User: The target is an Rha family transcriptional regulator from Enterobacteriaceae, possibly just one domain of it.

Target sequence: MKKLIKLVNGVPVVSTEVIATEFGRRHDNVMQNIRSLISSGHLGALDFKDSSYTSKQNKEIACYELTERGFLIAMPFIGGDRG

Starting nanobody: DVQLVESGGGLVQAGGSLGLSCAASGTTSGLYAMGWYRQAPGKQREMVATSLDDGGRLYADSAKGRFTISRDNAKNTVYLQMNSLKPEDTAVYYCNYLPLIRLLELKEYWGQGTQVTVSS

Predicted starting complex, target first:
């Protein structure tokens, strides 16, 4: 079931971990795509935030949280099986 | 239900130009992206250009400087002007619509595709 967002200070965001799961992509590949979009200037500072999640192996894994605009920018470059 | 209808494909010689259009019906309100992807035989579908409803425009590196995306929000139509076409641009071009709502339910819509063939 697709519950993609959480609220951070009242702002809806979606994590790269959730994006990877929903698109059937490896999280590290999604992270590479997002880092590339940041370095190229497609994602601005207001479009994402650094974050982390705890894996099933109880490890802290770095991720990004994308705003609605950040998600719209990232989606065309991520692609995947969900189309 | 959302429907996307592409038009404007065809056969063109290298160096030539084509314009594609995609008219959308049944779309929802809210933030959304519309754009163009392409797929050559045996290759993965790749983004070509995307228009955001806030006026932002995104291009793949292969398209920069040659292709221009535009939209007419009154007609729910997105356009792709393709100039300086090369044989490697040969592909089926698909219109894509990605609505964004606050409690996101990931759902994107695709057209049936229009063939673009660039001869050398």
């Amino acid at each position: 079931m697709k519950k993609l967002i959480k609220l951070v200070n009242g702002v809806p965001v979606v994590s790269t971990e959730v994006i990877a799961t929903e698109f059937g992509r490896r999280h590290d590949n999604v992270m590479q795509n997002i880092r590339s979009l940041i370095s190229s200037g497609h994602l601005g500072a207001l479009d994402f935030k650094d974050s982390s999640y705890t894996s099933k192996q109880n490890k802290e894994i770095a991720c990004y949280e994308l705003t609605e605009r950040g998600f719209l920018i990232a989606m065309p470059f991520i692609g995947g099986d969900r189309g | 239900d959302v429907q996307l209808v592409e038009s404007g494909g065809g056969l063109v010689q290298a160096g030539g130009s084509l314009g594609l259009s995609c008219a959308a019906s049944g779309t929802t309100s809210g933030l959304y992206a519309m754009g163009w992807y392409r797929q050559a035989p045996g290759k993965q579908r790749e983004m070509v250009a995307t228009s955001l409803d806030d006026g932002g425009r995104l291009y793949a590196d292969s398209a920069k400087g040659r292709f221009t995306i535009s939209r007419d929000n009154a007609k729910n139509t997105v356009y792709l002007q393709m100039n300086s076409l090369k044989p490697e641009d040969t592909a089926v071009y698909y219109c894509n619509y990605l609505p964004l709502i606050r409690l996101l339910e990931l759902k994107e819509y695709w057209g049936q595709g229009t063939q673009v063939t660039v001869s050398s």

What is the site like?

Reply: It centers on a helical stretch of the target, where charged E68 and R69 adjoin hydrophobic F71, L72, I73, M75, P76 and F77. Strand residues P12 to V14 and loop residues such as I5, H42 and R82 also contribute. Numbering is sequential along each chain, without an antibody scheme. All structures and binding effects here come from computation, not measurement.

User: The starting nanobody has no reliable pose, so Y32 in CDR1 has no known partner. Would the Y32S variant improve on it?

Reply: Yes, it is a predicted improvement and becomes the reference, the design to beat. S32 only grazes target L72, so losing a bulky ring may simply let the loop settle.

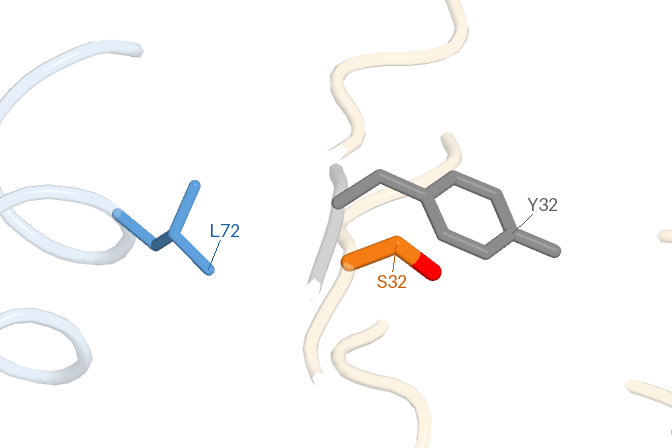
Y32S beside target L72, with the old side chain gray, the new one orange and target residues blue. Only one of the repeated predictions is pictured each time, with dashes for its possible hydrogen bonds; a bond that most other predictions lack is treated as absent in the text.

User: D54 in CDR2 forms a salt bridge with target R69, and L100 in CDR3 rests against target E68. What happens to binding with D54E/L100M?

Reply: Predicted binding gets weaker, and the reference stays. The pose becomes uncertain. The longer acid may misalign the salt bridge, but methionine could equally be responsible.

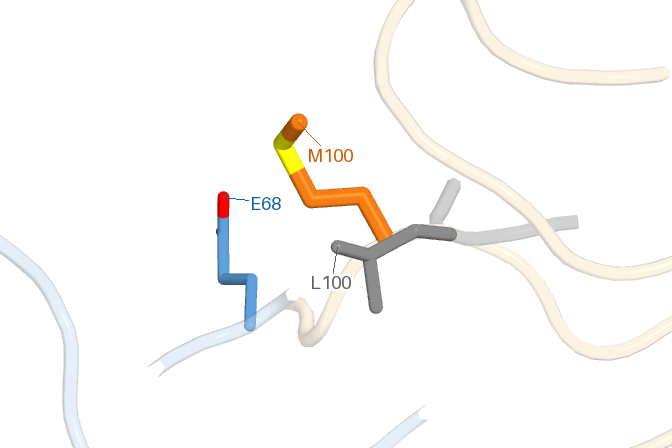
L100M near target E68.

User: In CDR3, L103 touches target I5, and L104 touches target M1 and I5. Which way does affinity move with L103Y/L104V?

Reply: Predicted affinity stays put, so neither is kept. Y103 reaches target L7, V104 skims K2 and L4, and binder L58 leaves target H42. The target's N-terminal segment seems to accept several arrangements.

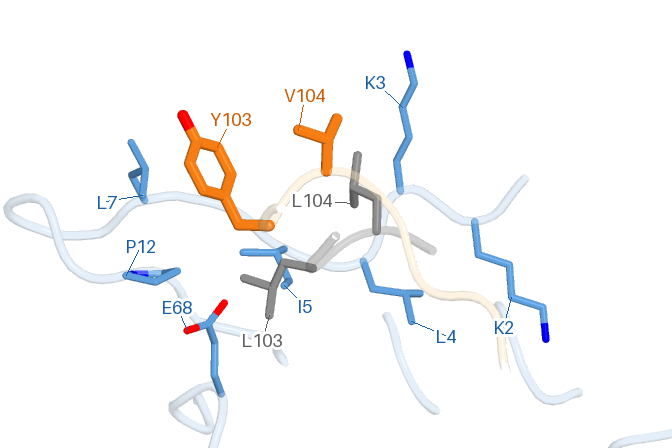
L103Y/L104V with target K2, K3, L4, I5, L7, P12 and E68.

User: G56 in CDR2 just brushes target R69. What happens to affinity when G56T is introduced?

Reply: Predicted affinity rises, and this becomes the reference. T56 hydrogen-bonds to R69, although binder L52 loses contact with that arginine. A second polar partner alongside D54 probably holds it better.

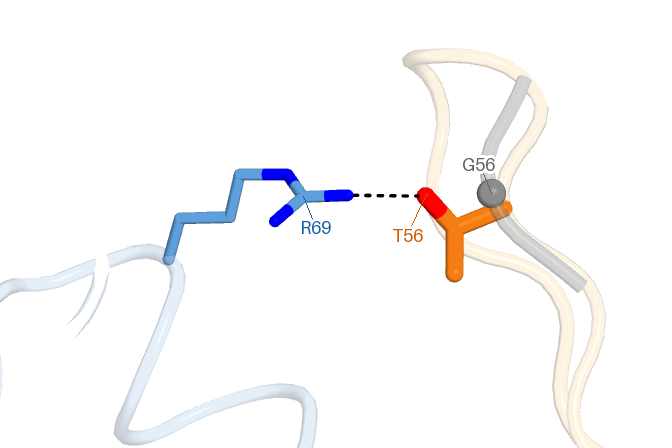
G56T beside target R69.

User: S32 grazes target L72, and L103 now lies against target I5 and P12. Would S32D/L103I improve on the reference?

Reply: No, it is predicted to be a lateral move and is dropped. D32 still only grazes L72. I103 holds no lasting contact, while binder L106 picks up target L4, perhaps compensating.

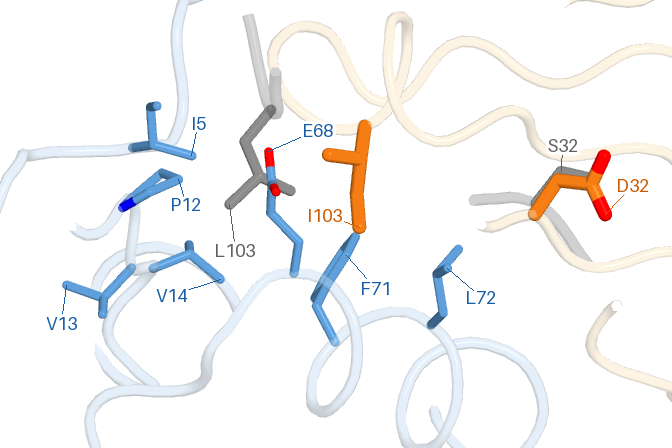
S32D/L103I with target I5, P12, V13, V14, E68, F71 and L72.

User: L52 in CDR2 sits against target L72, and L103 against target I5 and P12. What happens to binding with L52Y/L103S?

Reply: Predicted binding gets much weaker, with no dependable pose, so the reference stands. Tyrosine may crowd the helix and serine gives up hydrophobic surface, but their effects cannot be separated.

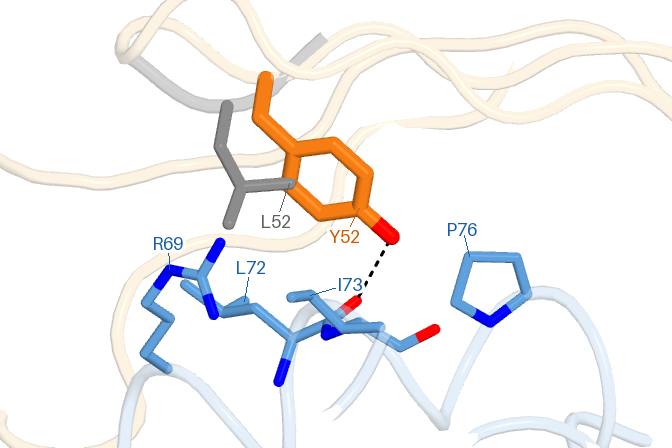
L52Y with target R69, L72, I73 and P76.

User: Which way does affinity move with L103Y alone, replacing that leucine by target I5 and P12?

Reply: Nowhere in the prediction, so leucine stays. Y103 keeps target I5 and trades P12 for L7, while binder L106 gains target L4. This looks like an even exchange of hydrophobic contacts.

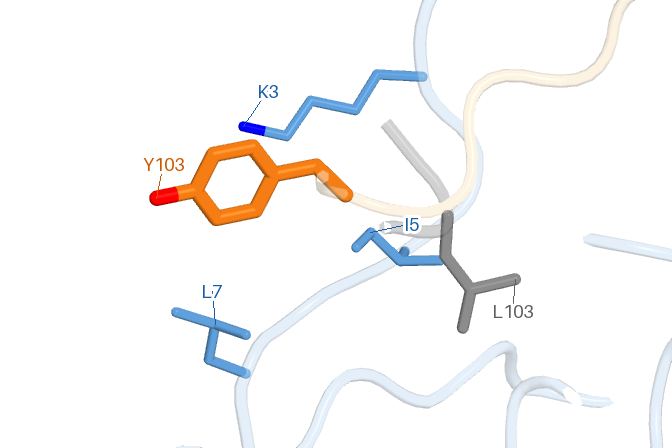
L103Y with target K3, I5 and L7, the old binder laid onto the new pose.

User: R102 in CDR3 makes slight contact with target I5. What does R102Y do to affinity?

Reply: Predicted affinity holds steady, and the change is not kept. Y102 meets target P12 and E68, binder E105 forms a backbone-to-backbone hydrogen bond with target K2, and binder L106 reaches target L4. These additions do not explain the flat result.

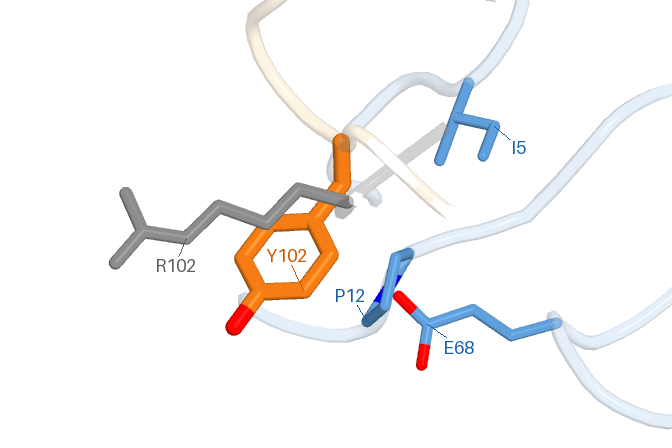
R102Y with target I5, P12 and E68.

User: A33 in CDR1 lightly touches target L72. Would the A33F variant be a better binder?

Reply: No, it is a large predicted setback and is discarded. No reliable pose remains. A rigid aromatic ring is probably more than the space beside the helix can take.

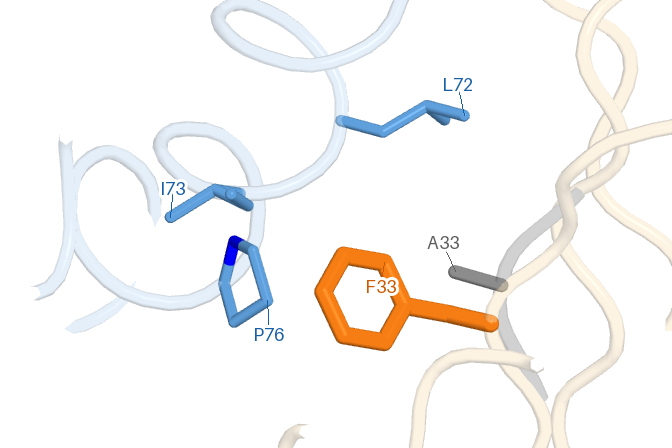
A33F with target L72, I73 and P76.

User: E105 in CDR3 has no consistent partner on the target. What happens to binding with E105F?

Reply: Predicted binding is roughly unchanged, so the reference stays. F105 leans on target M1, and binder L106 on target L4. A chain end is often mobile, which may make it a poor anchor.

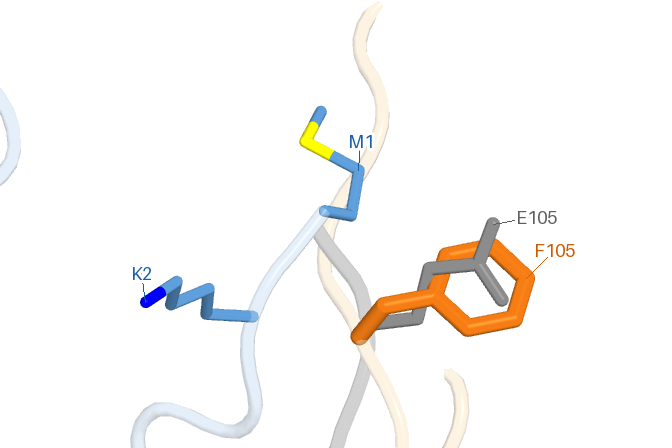
E105F near target M1 and K2.

User: L100 rests against target E68, and L104 now against target K3. Which way does affinity move with L100R/L104F?

Reply: Upward in the prediction, making this the reference. R100 keeps the E68 contact and adds a salt bridge, while F104 spreads over target M1, K2 and K3. Binder L98, I101 and L103 gain target F71, E68 and K3 respectively, though binder L58 loses target H42. Charge pairing and the larger ring could both help; neither is isolated.

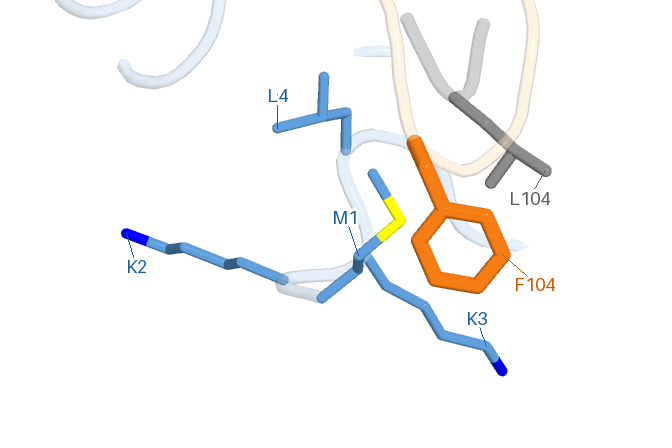
L104F with target M1, K2, K3 and L4, the old binder laid onto the new pose.

User: E108 in CDR3 skims target F23 and G83. What happens to affinity when E108N is introduced?

Reply: Predicted affinity holds steady, and glutamate stays. N108 skims target F23 and G80, and the backbone of binder I101 gains a hydrogen bond to target E68. In this pose, the charge at 108 seems to matter little.

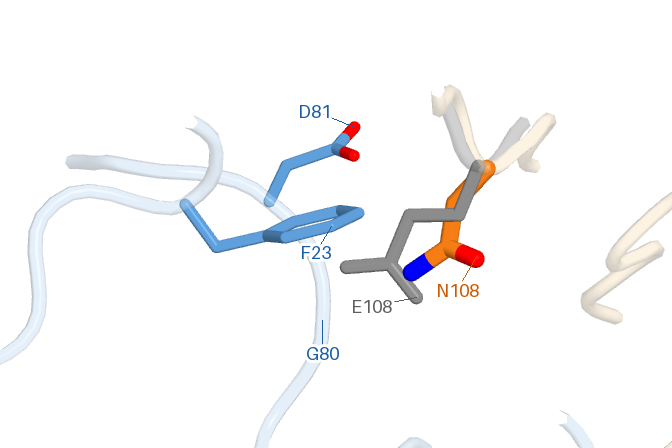
E108N with target F23, G80 and D81.

User: L98 in CDR3 nestles against target F71, L72 and M75. Would L98Y improve on the reference?

Reply: No, it is a predicted tie and is not adopted. Y98 shifts to target M75 and P76. Binder Y37 hydrogen-bonds to the target P76 backbone, and the binder I101 backbone to target E68. Gains and losses plausibly cancel.

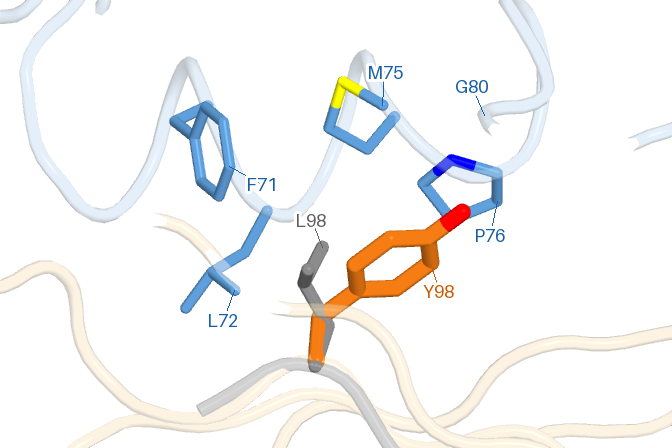
L98Y with target F71, L72, M75, P76 and G80.

User: L52 touches target L72, and I101 in CDR3 touches target I5, E68 and F71. What happens to binding with L52E/I101F?

Reply: Predicted binding gets far weaker and the pose is unresolved, so both are dropped. A charge against L72 could be costly, as could a ring crowding CDR3. Both variants replacing L52 fare badly, but each carries a second change.

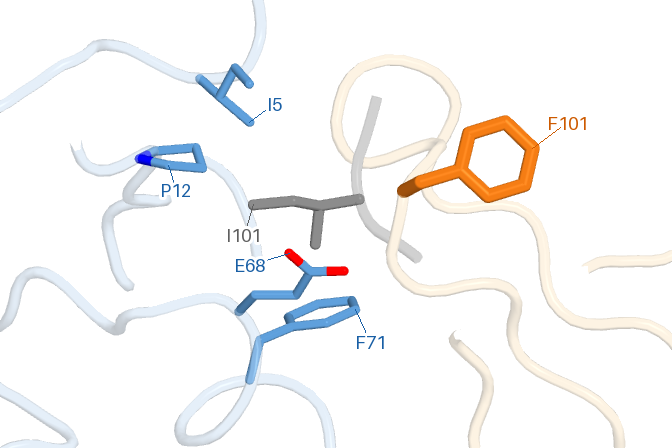
I101F with target I5, P12, E68 and F71, the variant laid onto the earlier design's pose.

User: L58 in CDR2 lies against target I73 and F77. Which way does affinity move with L58Y?

Reply: Predicted affinity stays put, and so does the reference. Y58 keeps both contacts and adds target H42. This spot apparently has room for a ring without needing one.

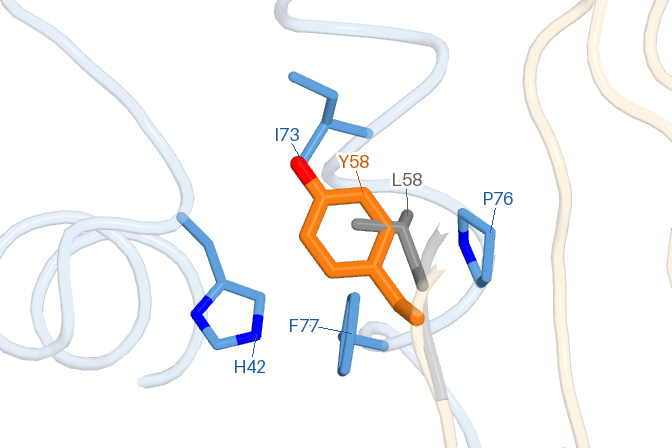
L58Y with target H42, I73, P76 and F77.

User: A33 now sits against target L72, which P99 in CDR3 only brushes. What happens to affinity with A33L/P99A?

Reply: Predicted affinity rises, and this becomes the reference. L33 spans target L72 and P76, while A99 has no persistent contact. The pose shifts: binder L52 gains target R69 and I73, and binder L58 gains target H42. Binder T50, L98 and I101 lose target P76, F71 and I5 respectively. Leucine may fit where phenylalanine's ring cannot, and removing proline may free CDR3; either could contribute.

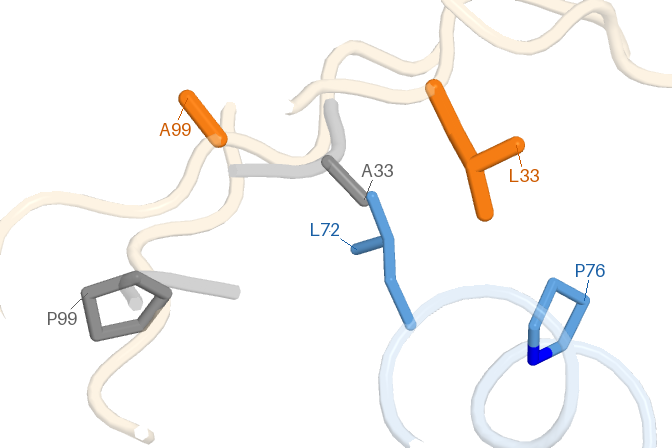
A33L/P99A with target L72 and P76.

User: L33 covers target L72 and P76, and L106 in CDR3 presses against target F71, L72 and M75. Would L33I/L106D improve on the reference?

Reply: No, it is a major predicted setback and is discarded. I33 keeps only L72, and D106 merely grazes its three partners and target R82. Binder L31 and L52 lose target R69, and L52 also loses L72, though binder T50 regains target P76. An acid on a hydrophobic patch is a likely cost, but isoleucine's different branching may also hurt.

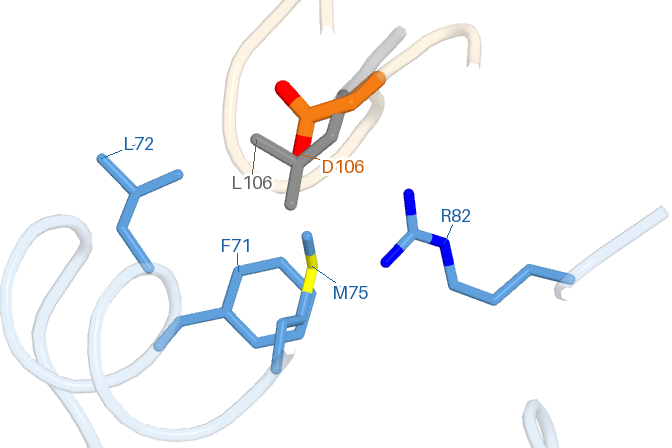
L106D with target F71, L72, M75 and R82.

User: What happens to binding if L33T alone replaces that leucine over target L72 and P76?

Reply: Predicted binding gets weaker, so leucine stays. T33 makes no lasting contact and binder L31 loses target R69, although binder Y37 gains a hydrogen bond to the target P76 backbone. Threonine is probably too short and polar to span the patch.

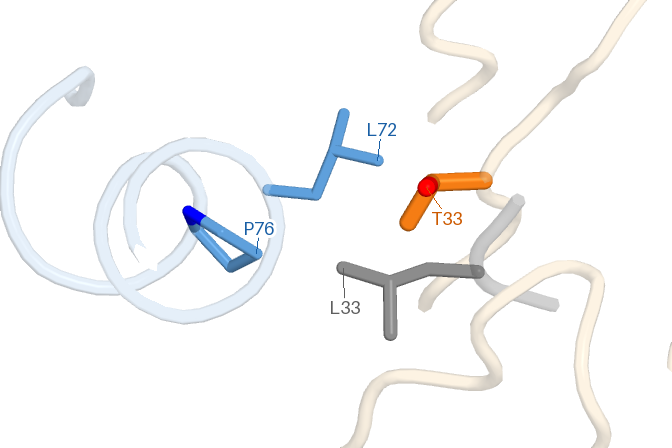
L33T with target L72 and P76.

User: Which design comes out best overall?

Reply: The one carrying Y32S/A33L/G56T/P99A/L100R/L104F. It is predicted to bind far better than the start, with a confidently modelled interface.

Final sequence: DVQLVESGGGLVQAGGSLGLSCAASGTTSGLSLMGWYRQAPGKQREMVATSLDDGTRLYADSAKGRFTISRDNAKNTVYLQMNSLKPEDTAVYYCNYLARIRLFELKEYWGQGTQVTVSS

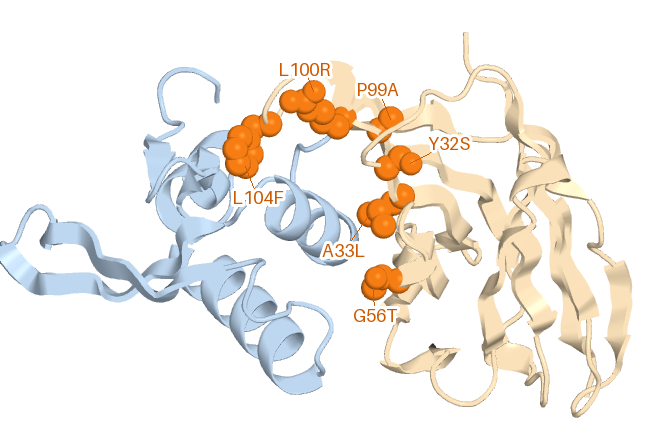
The final complex, target pale blue and binder pale orange, with side chains that differ from the start as orange spheres.

User: What does this target want from a binder?

Reply: The predictions favor aliphatic side chains along its helix. Binder L31, L33, L52, L98 and L106 surround target L72, while L58 and framework M47 cover the F77 end. In the final pose, binder F104 lies among target I5, P12, V13, V14, T67 and F71, with a backbone hydrogen bond to E68, and L103 adds contact nearby.

They also favor matching polar partners: binder D54 and T56 for target R69, and binder R100 for target E68. Binder Y37 and E108 engage target R82, though the acid is dispensable in an earlier pose. At binder position 32, a small residue does better than tyrosine.

Tyrosine at binder 58, 98, 102 or 103 brings no predicted gain, nor does phenylalanine at 105. The clearest things to avoid are phenylalanine and threonine at 33. Replacing L52 or putting an acid at 106 also looks risky, though that evidence comes only from paired changes.